A nanobody interface with the Mesorhizobium protein Mlr7069

The starting design was a 119-residue nanobody (VHH), modelled with its three CDRs and part of its framework against a largely nonpolar surface of Mlr7069 from Mesorhizobium. Nothing here rests on binding measurements; structures and outcomes alike were predicted.

Target sequence, possibly one domain of the protein: MHWLLKGGAVEPSVAVLKYRPGASVPRHRHVGLETIVVLEGTQSDENGDYPAGSVILNPVGTEHSVWTKDGCVVLIQWDLPVIILGETK

Starting binder sequence: QVQLVESGGGLVQAGGSLRLSCAASGSTSGIINMGWYRQAPGKQRELVAAISPGGRTYYADSVKGRFTISRDNAKNTVYLQMNSLKPGDTAVYYCNLFGFYDGGAPVYWGQGTQVTVSS

The predicted pose of the binder on its target:
Amino acid sequence: MHWLLKGGAVEPSVAVLKYRPGASVPRHRHVGLETIVVLEGTQSDENGDYPAGSVILNPVGTEHSVWTKDGCVVLIQWDLPVIILGETK
Amino acid sequence: QVQLVESGGGLVQAGGSLRLSCAASGSTSGIINMGWYRQAPGKQRELVAAISPGGRTYYADSVKGRFTISRDNAKNTVYLQMNSLKPGDTAVYYCNLFGFYDGGAPVYWGQGTQVTVSS
């Protein structure tokens, strides 16, 4: 993971993330706009597979899990934190 | 690996206040979100409040105006100031940390601290 912008009172967070093959993100809800640009490889969620060159917008109120079979590199911008839904102790 | 240590729970009368703390230790450079969730018996776990590295906050509607989340980045500690407590706030409160480490996005939870609000 590499931070481009950590954010502030009025600024979103921006980072470049490298996911190894088989990596995943638990089911979560977006409470601010999330923008994802797939730079390399393919990122998947319940709605489909997104190869390099894809731009994904996750509006407020949407939920998904994320995974990658073969790995990917993505740029992500978050307006607000995500809410984790699927993991409990 | 990140470890979370929660404190500050307890029994309080309605209308009272408590301050919860959660300290994160270990490899903390990849932390994106810190927050508080709660779970009452027989109910699903719900978000209470979350805070970004830059200090942007989000609150559940049920706690807006009564609860305040803050973080001390130097200590990697998140706080929840709970004012005007109601019996309906009774729950186990869990500290949560979400981050991106080593090509994954692990989620860390504390052990939980009981908050009980008596009428």

Residues are numbered sequentially along each chain, without an antibody numbering scheme. Binder N33, Y37, L47, S52, R56 and Y58 lined the target loop from D79 to I84, with N33, Y37 and R56 hydrogen-bonding to its backbone. Binder I32 and P53 lay against target W3, while CDR3 covered a surface that included target L17, Y19, V25 and P26. Each step was compared with the baseline, the best design up to that point.

Step 1. The predicted effect of F100→W was weaker binding. Binder F100, in CDR3, had rested against target M1, L17, Y19 and W78, and the variant could not be placed reliably. Tryptophan keeps the aromatic character, but its larger ring may have been too bulky for this nonpolar site.

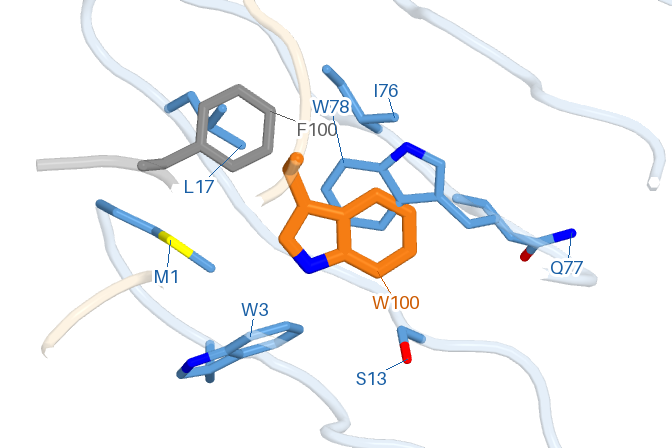
F100→W overlaid on the baseline pose near target M1, L17 and W78, with the old side chain gray, the new one orange and target residues blue. These views use one predicted model apiece and draw its polar contacts as dashes; the text follows the consensus of the predictions, so the two can differ.

Step 2. For F100→Y, predicted binding was lower, again without a dependable pose. Tyrosine adds only a hydroxyl, which is costly to bury without a hydrogen-bond partner. Together with the tryptophan result, this suggested little room beside target L17 and W78 for extra bulk or polarity.

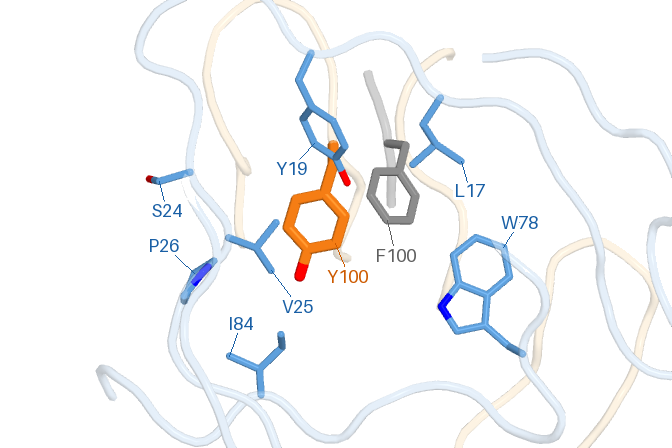
F100→Y with target L17, Y19, V25 and W78.

Step 3. With F98→L engineered into the binder, the target was expected to find it a looser partner. This CDR3 phenylalanine had spanned target V25, V82 and I84; with leucine, the binding mode became uncertain. Leucine is also hydrophobic, so the ring's reach and flat face probably mattered.

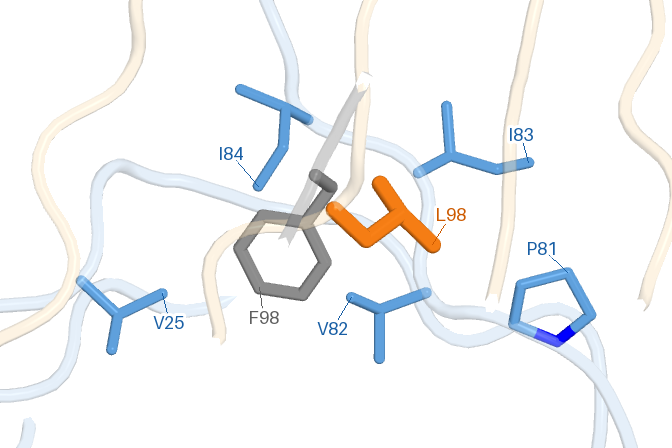
F98→L with target V25, V82 and I84.

Step 4. S52→E was a predicted loss for binding. The small CDR2 serine had sat against target P81, and no trustworthy complex emerged with glutamate. A longer, charged side chain may have crowded the proline or been repelled by the neighbouring target D79.

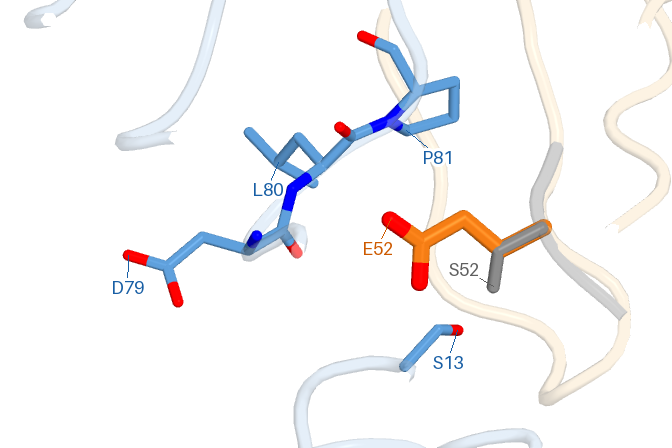
S52→E overlaid on the baseline pose near target D79, L80 and P81.

Step 5. Through P53→Q + V107→K, the binder's computed affinity fell. Binder P53 had contacted target W3, and binder V107 had lain on target P26 and I84; the variant's position was unresolved. A charge suits that nonpolar pair poorly, but the effects of the two substitutions could not be separated.

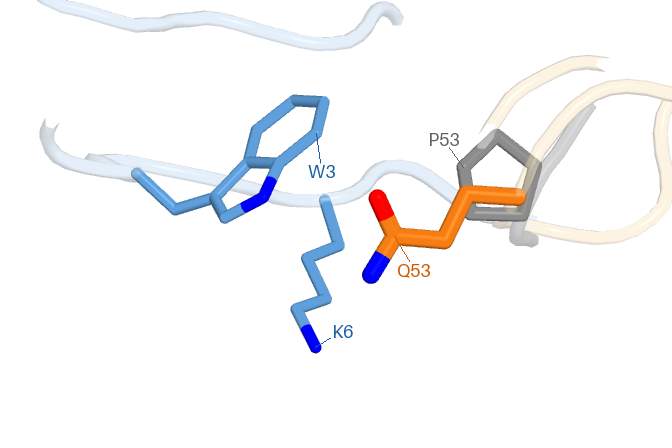
P53→Q overlaid on the baseline pose near target W3 and K6.

Step 6. The expected effect of G103→A + V107→Y was that binding weakened, and the model settled on no clear arrangement. Binder G103 had only grazed target K18, R20 and A23. Alanine could have restricted CDR3, or tyrosine could have overfilled the space by target P26 and I84; neither was tested alone.

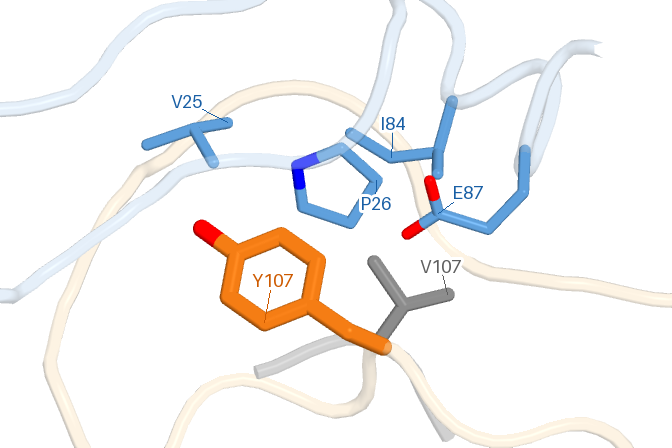
V107→Y with target V25, P26, I84 and E87.

Step 7. For G54→I + F100→Y, modelled binding was lower and the docking uncertain. Binder G54 had skimmed the target loop from K6 to A9, where a branched side chain might not fit. However, F100→Y had been unfavorable by itself, so the isoleucine's contribution remained unknown.

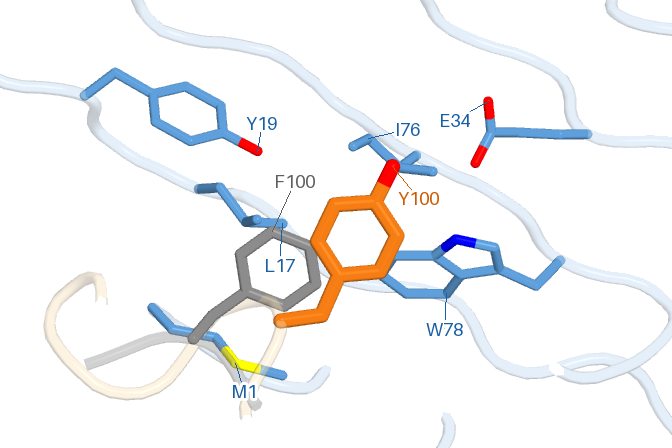
F100→Y overlaid on the baseline pose near target M1, L17, Y19 and W78.

Step 8. Carrying A105→D, the binder was predicted to be a looser partner. The methyl group of this CDR3 alanine had touched target V25, and the aspartate variant lacked a reliable pose. A carboxylate would gain little from a valine in return for shedding water.

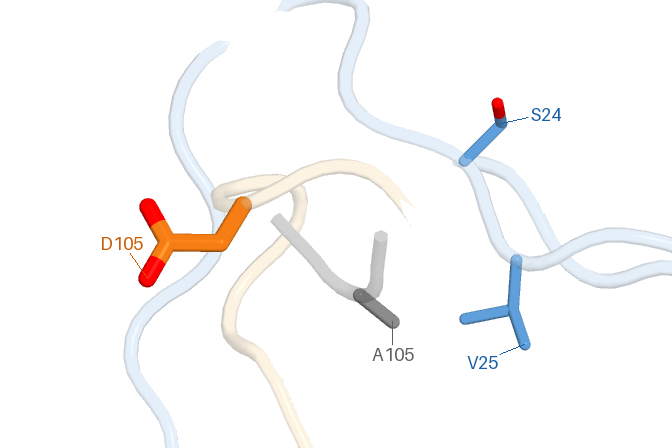
A105→D overlaid on the baseline pose near target S24 and V25.

Step 9. Y58→R was a computed loss for binding, leaving no credible placement. The CDR2 tyrosine had leaned on target V31 and I83. These aliphatic residues offer no countercharge, which plausibly disfavored a long, cationic side chain.

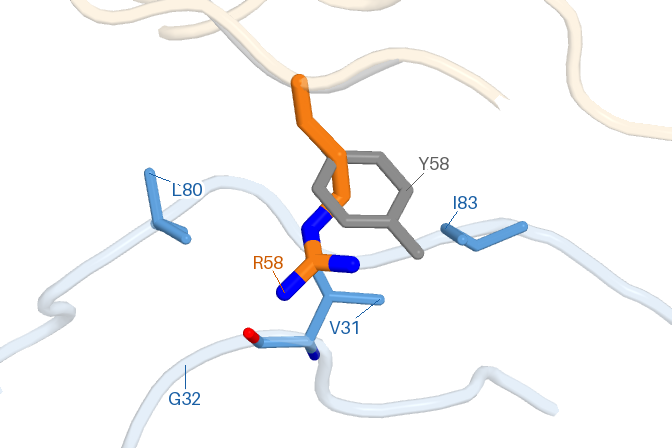
Y58→R overlaid on the baseline pose near target V31, L80 and I83.

Step 10. When the binder was modified by V107→S, its expected affinity fell and its orientation became doubtful. Serine removed the branched hydrocarbon that had met target P26 and I84. This single substitution pointed to a preference for a compact nonpolar residue, consistent with the paired lysine and tyrosine variants.

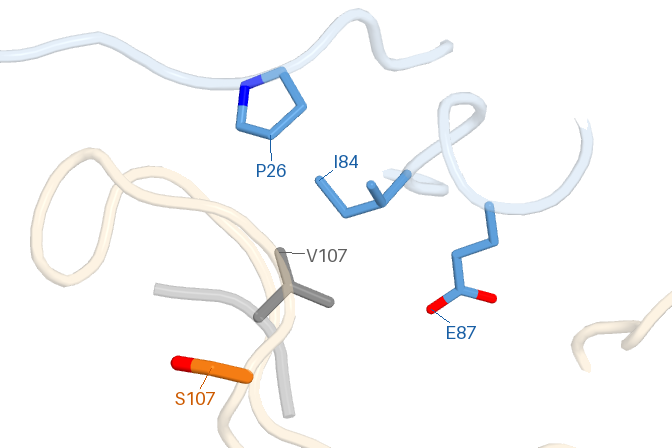
V107→S with target P26, I84 and E87.

Step 11. The computed effect of A105→G was weaker binding, with no well-defined complex. Glycine removed the methyl that had met target V25 and may also have loosened CDR3. Since aspartate had fared poorly too, a small nonpolar contact seemed useful here. The starting design was still the baseline.

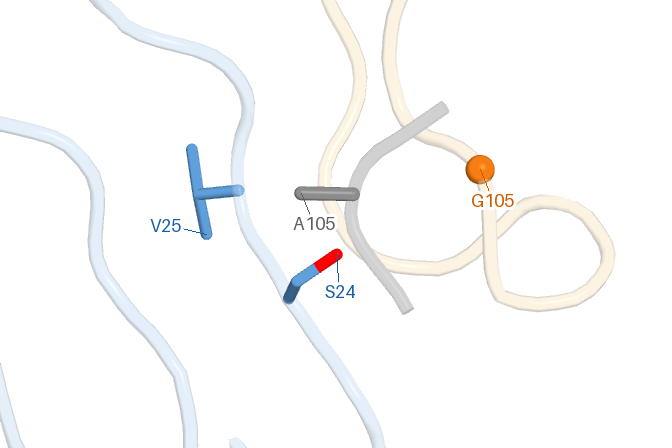
A105→G overlaid on the baseline pose near target S24 and V25.

Step 12. For Y58→V, predicted binding was far higher, and the variant became the baseline. Valine kept the contact with target V31 and exchanged I83 for L80 and P81. Binder G54 gained a backbone-to-backbone hydrogen bond with target K6, and binder R56 bonded to the backbone of target A9. Binder F100 traded target W78 for K18, while binder N33 lost its bond to the target V82 backbone. A short hydrophobic side chain, unlike tyrosine or arginine, may have let CDR2 settle closer.

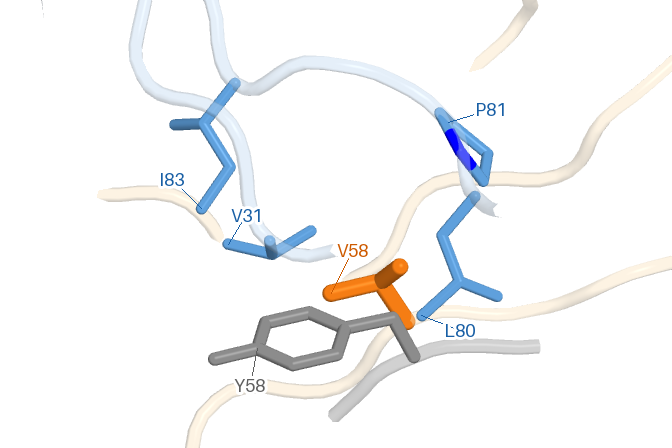
Y58→V with target V31, L80, P81 and I83.

Step 13. With P53→Q + G104→N built in, the binder was modelled as a tighter partner, and both substitutions were carried forward. Binder Q53 stayed on target W3 but gave up the proline's contact with K6. Binder N104 packed against target R20, whereas glycine had only brushed R20 and A23. Binder F98 gained contact with target V82, and binder I32 left target W3. The fuller contact with R20 may have helped, but neither substitution could be credited alone. Glutamine's acceptance here cast suspicion on V107→K in step 5, although the background had changed.

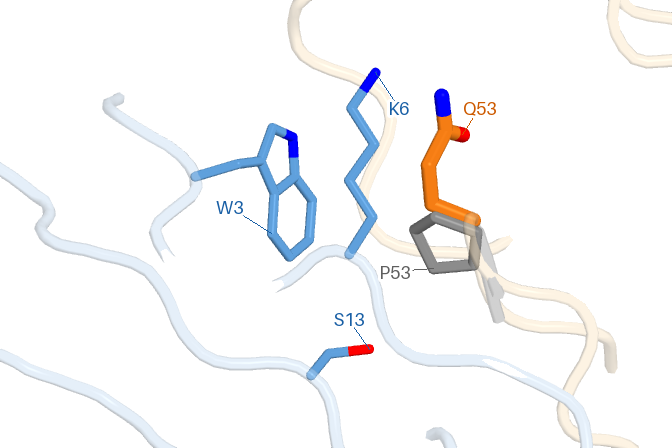
P53→Q with target W3, K6 and S13.

Step 14. N33→Q was a predicted gain for binding and gave the new baseline. This CDR1 residue remained against target P81 and recovered the hydrogen bond to the target V82 backbone lost in step 12. Glutamine's extra methylene probably brought the amide back within reach. The gain came despite binder Y37 losing contact with target I83, and binder V58 with target L80.

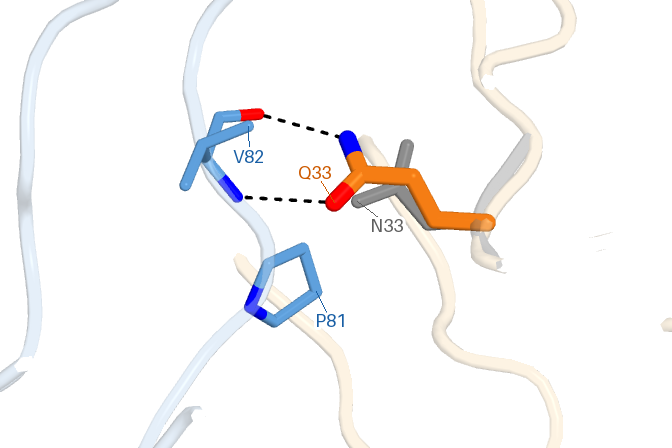
N33→Q with target P81 and V82.

Step 15. With T57→I, the binder's computed affinity held about steady, and threonine was retained. Both side chains made only glancing contact with target L80, so the added hydrophobic surface apparently had little to cover.

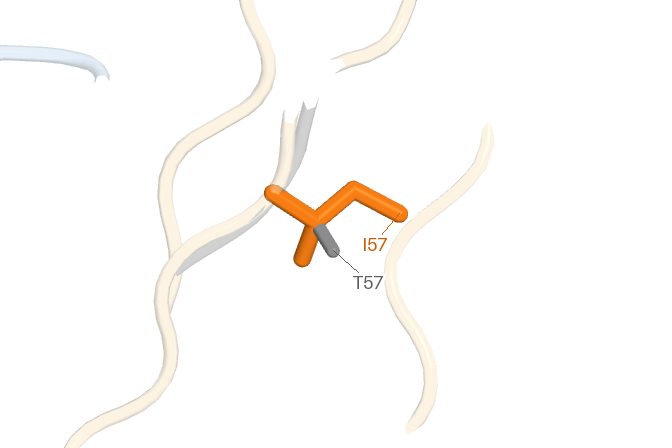
T57→I, with no target residue near enough to be drawn.

Step 16. The predicted effect of Q33→L was that binding grew weaker, so glutamine stayed. Leucine still met target P81 but could not hydrogen-bond to the V82 backbone. Binder Y37 and V58 regained target I83 and L80, respectively, while binder A50 lost target P81 and binder F98 lost V82. Comparing asparagine, glutamine and leucine suggested that this position needed both reach and a polar end.

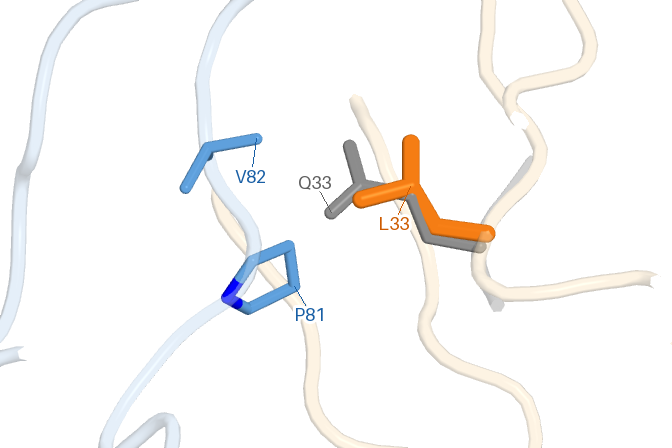
Q33→L with target P81 and V82.

The best design overall was that of step 14, carrying N33→Q + P53→Q + Y58→V + G104→N. It was predicted to bind far better than the starting design, with a confidently modelled interface.

Final binder sequence: QVQLVESGGGLVQAGGSLRLSCAASGSTSGIIQMGWYRQAPGKQRELVAAISQGGRTVYADSVKGRFTISRDNAKNTVYLQMNSLKPGDTAVYYCNLFGFYDGNAPVYWGQGTQVTVSS

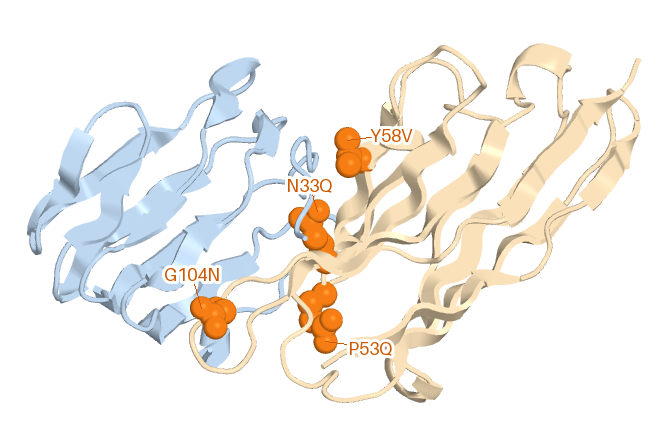
The final complex, with the target pale blue, the binder pale orange and the side chains that differ from the start as orange spheres.

The predictions favored a binder that combined closely fitted nonpolar side chains with hydrogen bonds to the target's backbone. Along the target loop from L80 to I84, they favored a short hydrophobe at binder position 58, against target V31 and P81, and glutamine at 33, reaching the V82 backbone. In CDR3, they favored phenylalanine at 98, over target V25, V82 and I84, and at 100, over M1, L17, K18 and Y19. Alanine at 105 and valine at 107 were preferred beside target V25, P26 and I84. Binder Q53 and N104 were supported only as a pair, and position 57 seemed to matter little.

The final model also had hydrogen bonds from binder Y37 to target I84, G54 to K6, R56 to A9 and D79, and D102 and G103 to R20, plus a salt bridge from binder R45 to target E87; their individual value was untested. The predictions argued against charges beside the nonpolar patches, as tried at binder positions 52, 58 and 105, against larger aromatics at 100, against trimming 98, 105 or 107, and against a purely hydrophobic residue at 33.